User: How does a small helical binder grip a surface where greasy side chains and exposed strand backbone lie among charges of both signs? The target is a DUF4189 domain-containing protein from Pseudomonas.

Target: MRFAVPLMSTDMKSVYCIMTLALMIIGTQASAQTRCPMGAQAGSIQCLPDEPQSAPSAPQPTGQWHKTWGAIANNEGGDVGFAMGRLSKENAESLAVERCEGFDSGHCKVIFVVHNQCVAAATPPSGAGGISTADSKARASDRAMKLCEKTSGQSCRIALAECTDPIFEKF

Starting binder: MSQEQRNLIMFAQAPYQIAERRLAKGEMDPKKAREAMRYFKAMLAQAKKGNLKAAYKIFDAYLESQ

In silico complex, binder last:
């Protein structure tokens, strides 16, 4: 009975949903800030150089988005390290290993790298789990659960679901 | 160490790190984040000792506190 606690997955998803909504709001506002000001329409004189032409100039960007990296590391002792939102692959890998080794069960190795994607890991009570990526936490989680259940033949649970959110650089 | 123990260790550590990251970034209510970290740290300690029933009991208590 204790192994059939789908509430854990539901409560974890509820916590993730709240955190996801906050991240989505931040990203949406930042995306709006990378284009012309809302009071200046694309193709308007306020977004164009002063040129006497038949075609309007494209709006000038006020910044750019950078895709980010994440990594997962583990060891045979069951330790896991997790890094997301990093500007380089190497930094994501090093940080994941560092966090994993901070649990002192031995050397850790990177097992998964993700770039500009969401990643989810699902685990069965016994045996190997599944890791999948997708363009959203929900899709990555669904794929990871299906892979885990197919591979293990057991009921699985989501251990993590996170995205490598882009970072906005102002010009 | 059994595969169930390994999986349970990972199942405690991942949510702990997620809550810690979100607390640091201001993306989660600090009281909720610290509460989650306390529960998963306690769950991890039991899982590492091989006390799997105790680890599951701590997780069940966390779910009930939500």
């Amino acid at each position: 009975m204790r192994f059939a606690v789908p509430l854990m997955s539901t409560d974890m998803k509820s916590v993730y949903c709240i955190m996801t909504l906050a991240l989505m709001i931040i990203g949406t506002q930042a995306s709006a800030q990378t284009r012309c000001p809302m009071g200046a329409q694309a193709g308007s004189i306020q977004c164009l150089p002063d040129e006497p032409q038949s075609a309007p100039s494209a709006p000038q960007p006020t910044g750019q988005w950078h895709k980010t990296w994440g990594a997962i590391a583990n060891n045979e002792g069951g330790d896991v390290g997790f890094a997301m939102g990093r500007l380089s692959k190497e930094n994501a890998e090093s940080l994941a290993v560092e966090r994993c080794e901070g649990f002192d069960s031995g050397h850790c190795k990177v097992i998964f790298v993700v770039h500009n994607q969401c990643v989810a890991a699902a685990t069965p009570p016994s045996g190997a789990g599944g890791i999948s990526t997708a363009d959203s936490k929900a899709r990555a989680s669904d794929r990871a659960m299906k892979l885990c259940e197919k591979t293990s033949g057991q009921s699985c649970r989501i251990a993590l679901a996170e995205c490598t959110d882009p970072i906005f650089e102002k010009f | 160490m059994s595969q169930e123990q390994r999986n349970l260790i990972m199942f405690a550590q991942a949510p702990y790190q997620i809550a810690e990251r979100r607390l640091a970034k201001g993306e989660m209510d600090p009281k909720k984040a610290r509460e989650a970290m306390r529960y998963f740290k306690a769950m991890l300690a039991q899982a590492k000792k091989g006390n799997l029933k105790a680890a599951y009991k701590i997780f069940d208590a966390y779910l009930e506190s939500q």

Expert: It has to cover the nonpolar patches while giving partners to the polar groups it buries. Every structure and outcome here is a computed prediction, untested by experiment.

User: Tell me if swapping the binder's Q3 for methionine, Q3M, compromises binding.

Expert: No, predicted binding is intact. Glutamine, early in helix 1, rests against the target's loop residues S126 and G127. Methionine keeps only G127, and the binder repositions. Without a gain, the starting design remains the incumbent, the best so far.

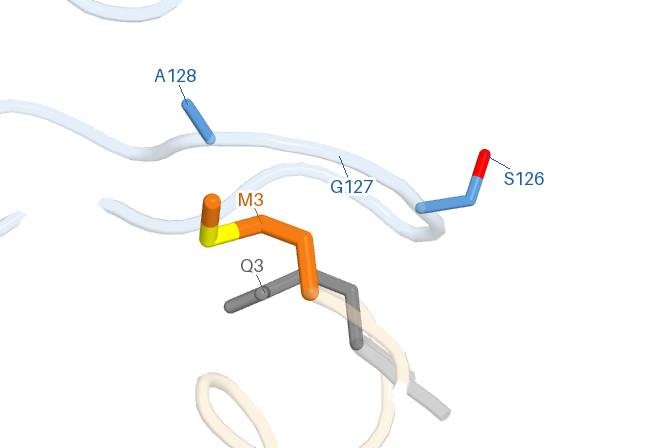
Q3M near target S126 and G127, with the old side chain gray, the new one orange and target residues blue. In every panel, a dashed line is a polar contact in that particular model; the text follows the consensus of the predictions, so the two can differ.

User: Does Y56E bind more tightly than the incumbent?

Expert: Yes, far more tightly in the prediction. The helix 3 tyrosine has no lasting target contact, whereas glutamate forms a salt bridge with the target's R157, probably adding an anchor outside helix 1. The binder's M10 also gains a backbone hydrogen bond with target G78. Y56E is carried forward.

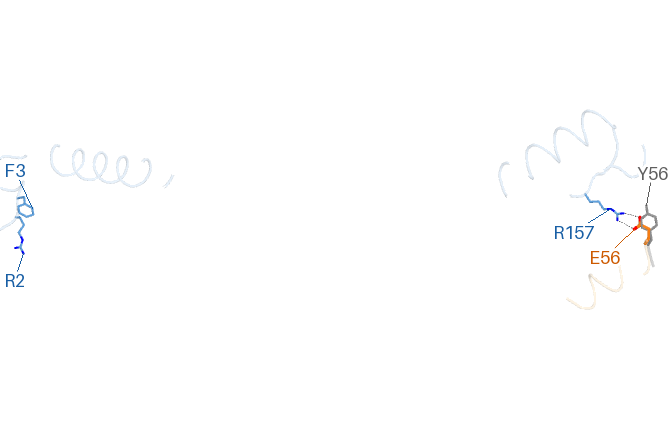
Y56E with target R157, R2 and F3.

User: Can Q13S out-bind the incumbent?

Expert: No, it is predicted to fall far short. Midway along helix 1, serine keeps glutamine's hydrogen bond to the target's V80 backbone and its contact with F103, but no longer reaches D79. Losing the D79 hydrogen bond may be what hurts in this design.

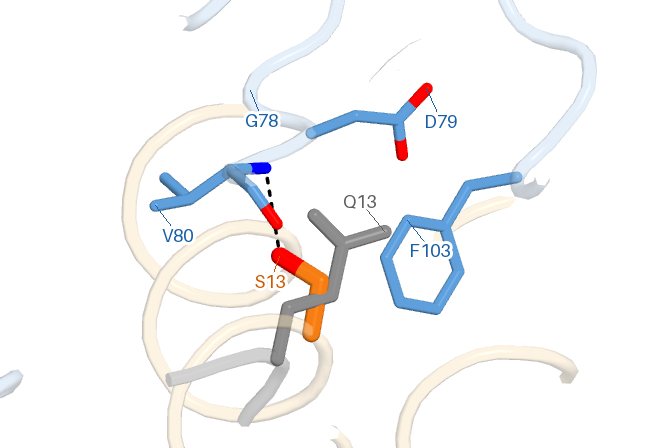
Q13S with target D79, V80 and F103.

User: Is it true that L44Y would leave binding unaffected?

Expert: No, computed binding drops sharply. Both side chains lean from helix 2 against the target's F103, and tyrosine adds a hydrogen bond to D79. However, the binder's N7, Q13 and A14 each lose a contact, so the ring may unsettle this version of helix 1.

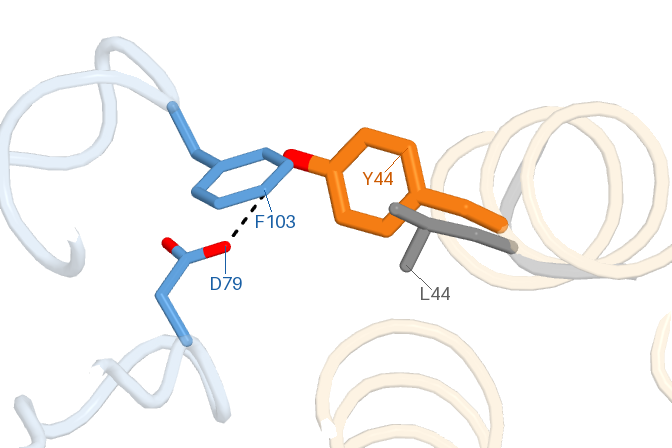
L44Y with target D79 and F103.

User: Tell me if R21I compromises binding.

Expert: Yes, predicted binding is badly compromised. Arginine, late in helix 1, forms a salt bridge with the target's E162. Isoleucine touches target R99 instead, apparently a poor substitute for pairing charges.

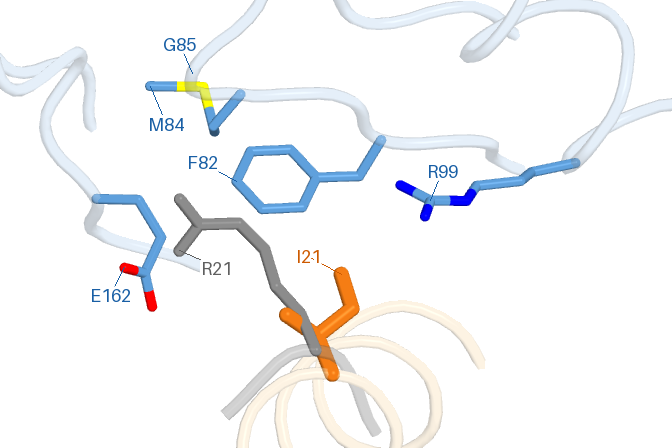
R21I with target E162, R99 and F82.

User: Does E4Y+K48E bind more tightly than the incumbent?

Expert: No, it is expected to bind far less tightly, and its placement is unreliable. In the incumbent, E4 touches the target's S126, while K48 on helix 2 pairs with target D79 and hydrogen-bonds to the F103 backbone. Glutamate could repel D79, but this design cannot separate the swaps.

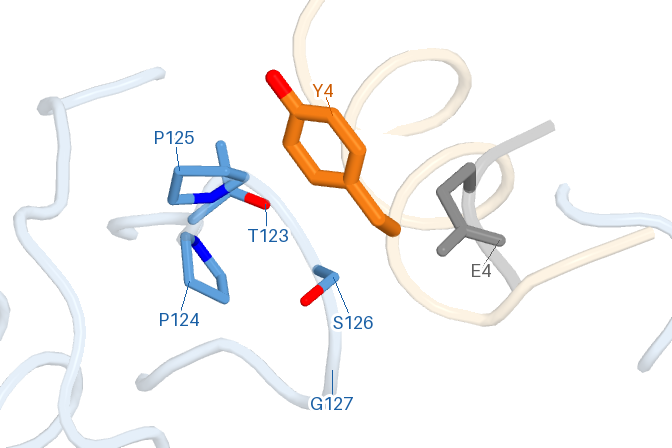
E4Y with target P125, S126 and G127.

User: Can R6N+K48N out-bind the incumbent?

Expert: No, it falls far short in the model, with no dependable bound arrangement. The binder's R6 had hydrogen-bonded to the target's E76 backbone and touched G78, and K48 had paired with D79. Asparagine is shorter and neutral, so either swap could be responsible.

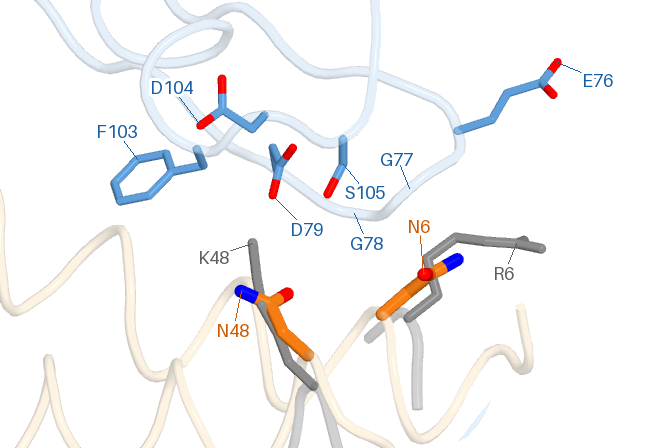
R6N+K48N with target E76, G78, D79 and F103.

User: Is it true that F59Y would leave binding unaffected?

Expert: No, predicted binding rises. Either ring on helix 3 only grazes the target's R157, so the contacts don't explain the gain. F59Y joins the incumbent.

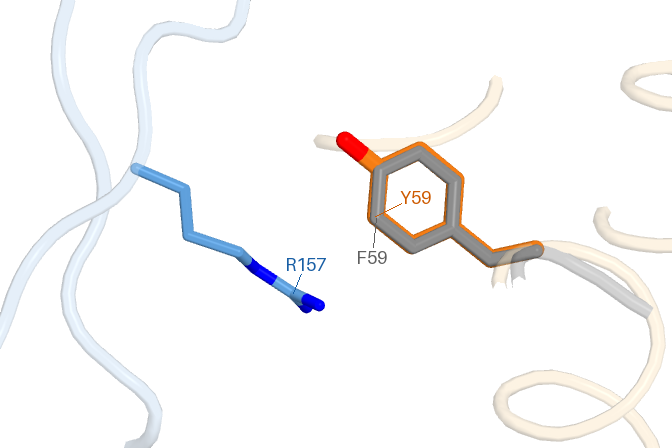
F59Y with target R157.

User: Tell me if N7D compromises binding.

Expert: Yes, severely by prediction, leaving its position uncertain. The binder's asparagine hydrogen-bonds to the backbone of target P124 and G127 and nestles against P125 and S126. Aspartate has a similar shape but is charged and cannot donate side-chain hydrogen bonds, which probably makes it unsuited to this loop.

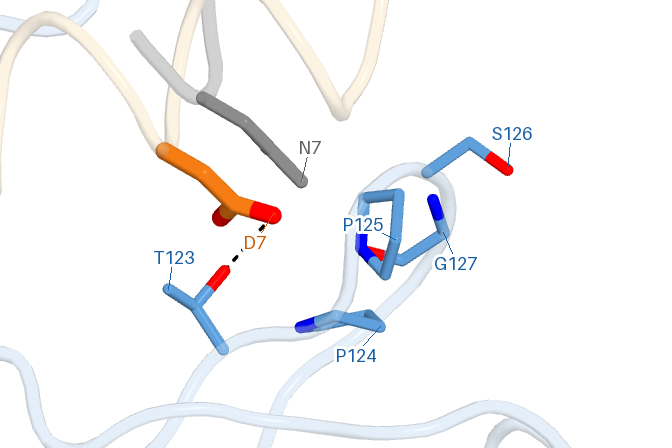
N7D with the target loop from P124 to G127.

User: Does A14P bind more tightly than the incumbent?

Expert: Yes, the model has it binding more tightly. Like alanine, proline sits against the target's A159 and L160, and the binder's M10 and Q13 make new contacts with target G78. Proline often disrupts helices, but here its compact ring may fit the nonpolar patch better. A14P is kept.

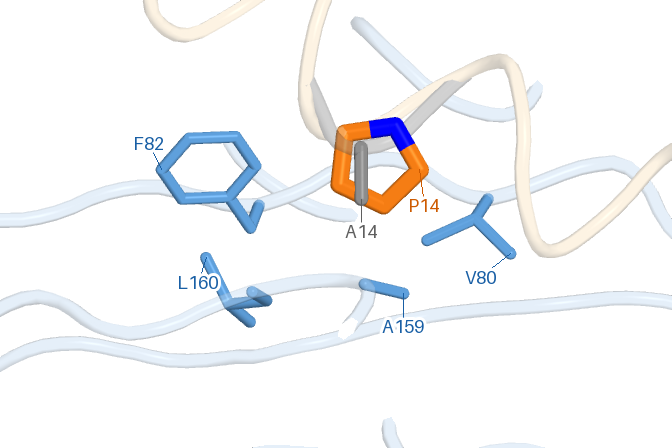
A14P with target V80, A159 and L160.

User: Can M1F+Q13E out-bind the incumbent?

Expert: No, its computed binding falls far short. Phenylalanine touches the target's G77 as methionine does. Glutamate brings a negative charge beside target D79, and the binder's Q3 and R6 lose hydrogen bonds to target backbone. Repulsion is plausible, though neither swap is isolated.

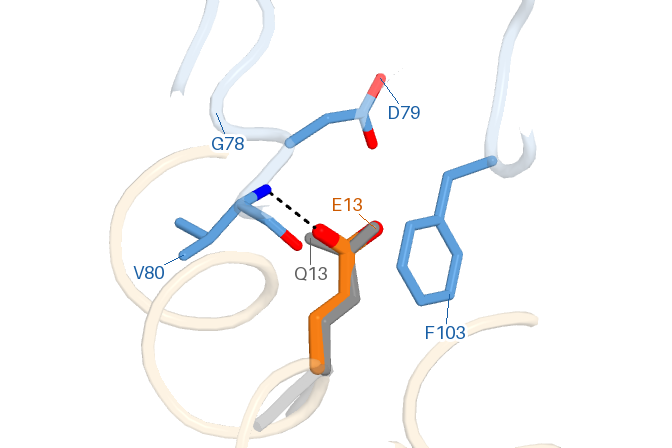
Q13E with target D79, V80 and F103.

User: Is it true that M43Y would leave binding unaffected?

Expert: No, predicted binding drops steeply. Methionine on helix 2 just brushes the target's R157, and tyrosine hydrogen-bonds to it. Yet the binder's Q3 loses its hold on target S126 and G127, suggesting that the added bulk displaces helix 1.

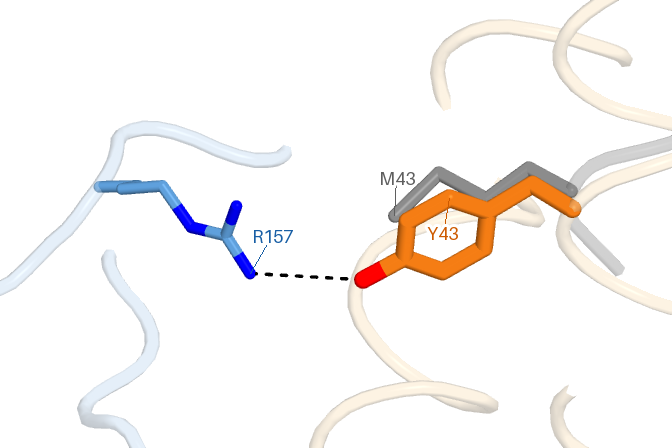
M43Y with target R157.

User: Tell me if E64K compromises binding.

Expert: No, modelled binding is about the same. Neither side chain at this helix 3 position stays in touch with the target, which likely explains why reversing the charge matters little. The incumbent stands.

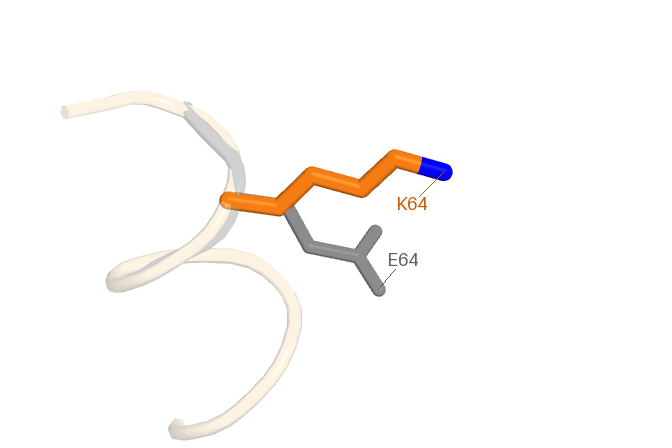
E64K, with the old binder laid onto the new pose and no target residue near enough to draw.

User: Does Q13S, now alongside F59Y and A14P, bind more tightly than the incumbent?

Expert: No, about as tightly in the prediction, so Q13 stays. Serine touches the target's V80 and F103, and the binder's M10, F11 and Q17 gain contacts. This incumbent's glutamine hydrogen-bonds to the target's G78 backbone rather than D79, so there may be less to lose than before.

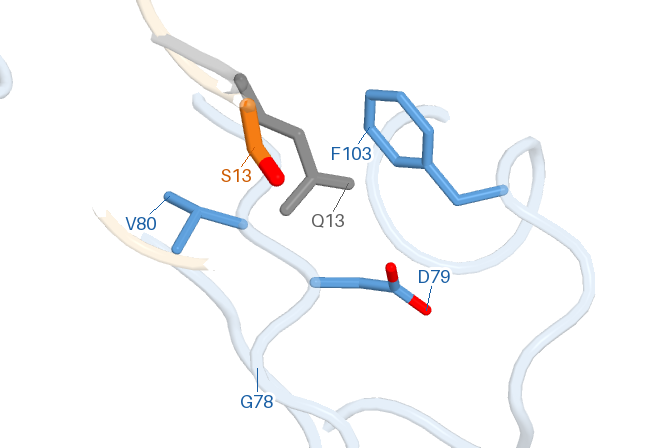
Q13S with target G78, D79, V80 and F103.

User: Can P14N out-bind the incumbent?

Expert: No, it is predicted to fall far short and cannot be placed reliably. Proline lies against the target's A159 and L160, where a polar amide would probably be buried without good partners.

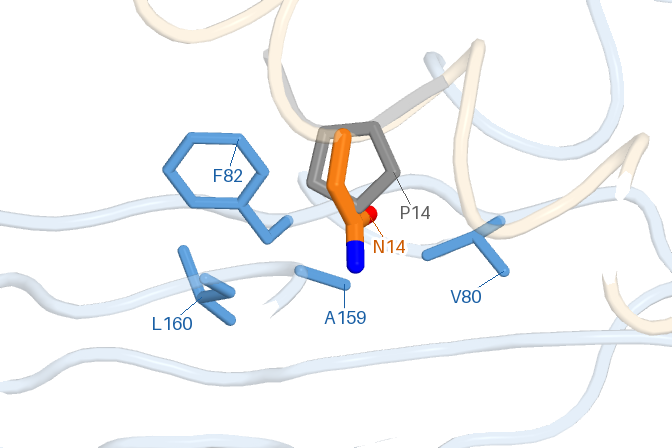
P14N laid onto the earlier design's pose, with target V80, A159 and L160.

User: Is it true that P15K+L44Y would leave binding unaffected?

Expert: No, computed binding rises, and both swaps are carried forward. Proline 15 scarcely meets the target's A159, whereas lysine lies against it and hydrogen-bonds to the I158 backbone. Y44 keeps leucine's contact with target F103, and the binder's Q13 regains its bond to D79. L44Y alone fared badly earlier, but the background has changed too, so lysine cannot take sole credit.

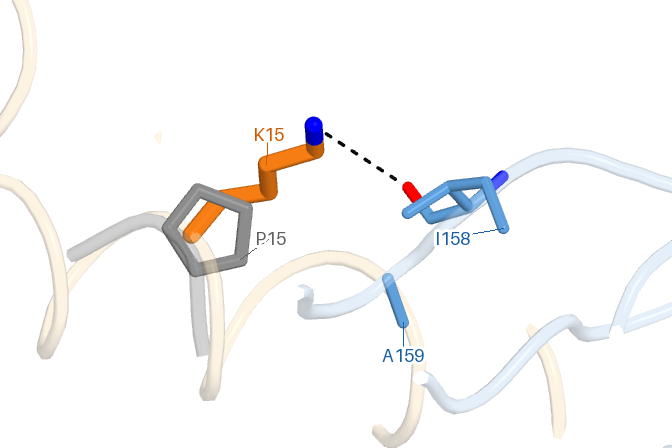
P15K with target I158 and A159.

User: Tell me if P14E+K48L compromises binding.

Expert: Yes, heavily in the model, with no trustworthy placement. Glutamate replaces the proline that meets the target's nonpolar V80, A159 and L160. Leucine cannot reproduce lysine's bonds to target D79, S105 and the F103 backbone. Either could cause the loss.

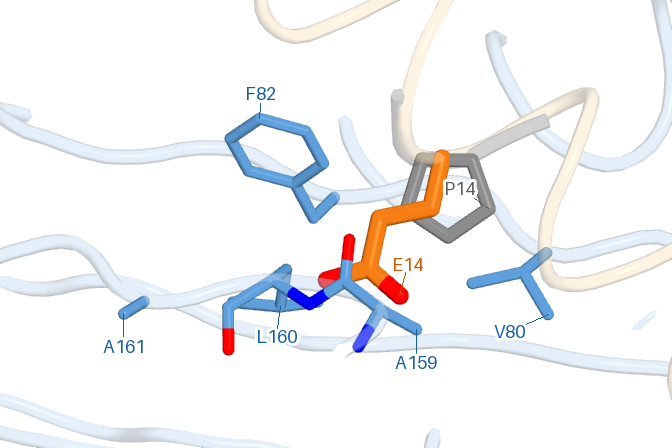
P14E laid onto the earlier design's pose, with target V80, A159 and L160.

User: Does E4Y alone bind more tightly than the incumbent?

Expert: No, predicted binding is about equal, and it isn't adopted. Tyrosine trades a contact with the target's S126 for one with P125. That tolerance points to K48E as the likelier problem in the earlier pair, albeit in a different background.

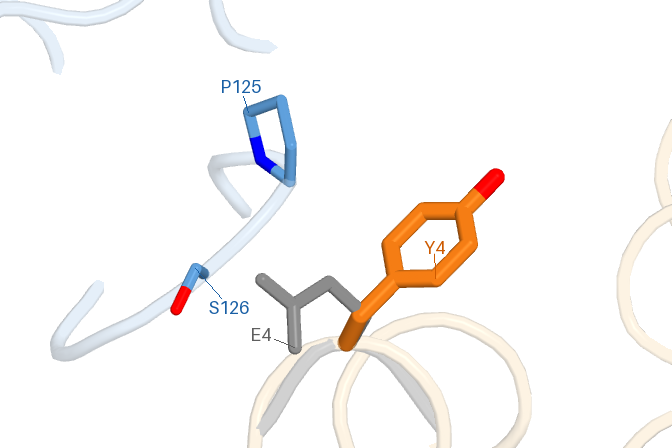
E4Y with target P125 and S126.

User: Can E4A+M10L out-bind the incumbent?

Expert: No, it is expected to fall far short. Alanine only skims the target's P125 and S126. Leucine keeps target G78 and V80 and touches target M1, but loses T123 and the backbone hydrogen bond with G78. The binder's K48 also lets go of D79. Branched leucine may fit worse than flexible methionine, though E4A could contribute.

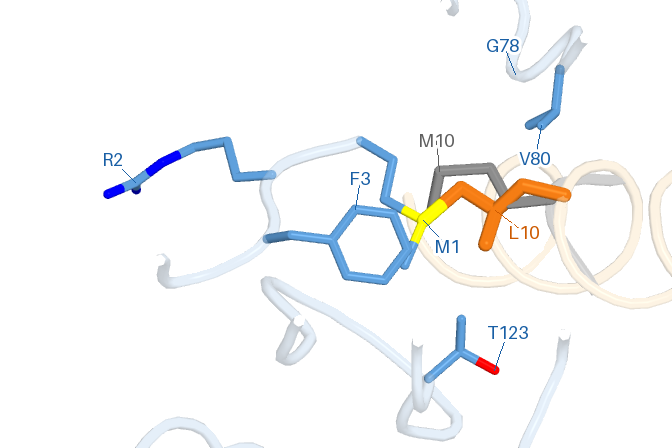
M10L with target M1, G78, V80 and T123.

User: Which design comes out best, and what does this target want?

Expert: The best carries A14P+P15K+L44Y+Y56E+F59Y, and is predicted to bind far better than the start, with a confidently modelled interface.

Final binder: MSQEQRNLIMFAQPKYQIAERRLAKGEMDPKKAREAMRYFKAMYAQAKKGNLKAAEKIYDAYLESQ

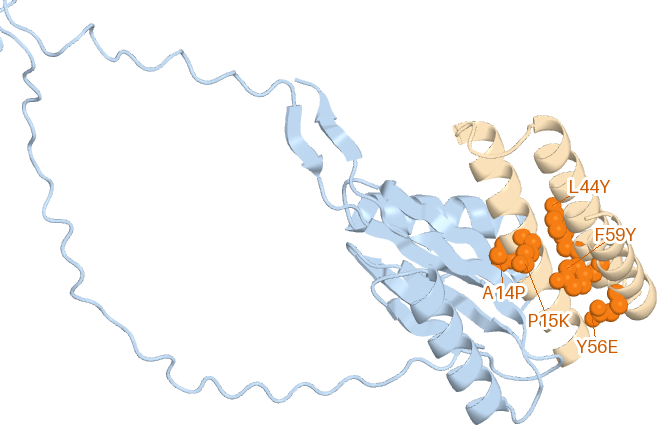
The final complex, with the target pale blue, the binder pale orange and side chains changed from the start as orange spheres.

The predictions favor an interface carried by helix 1, with a neutral amide at binder position 7 for the target's P124 to G127 loop and a compact nonpolar residue, preferably proline, at 14 against A159 and L160. They also favor matched charges: binder R21 with target E162, E56 with R157 and, on evidence from paired swaps, K48 with D79.

More tentatively, they support methionine at binder position 10 against target V80 and T123, glutamine at 13, tyrosine at 59, and K15 together with Y44. Binder positions 3, 4 and 64 each tolerate the single swap tried.

The designs predicted to bind worse argue against an acid at 7 or near target D79, polar residues at 14, tyrosine at 43 and removing the positive charge at 21 or 48. An extra hydrogen bond does not guarantee a predicted gain, and a swap's effect can change with the rest of the binder.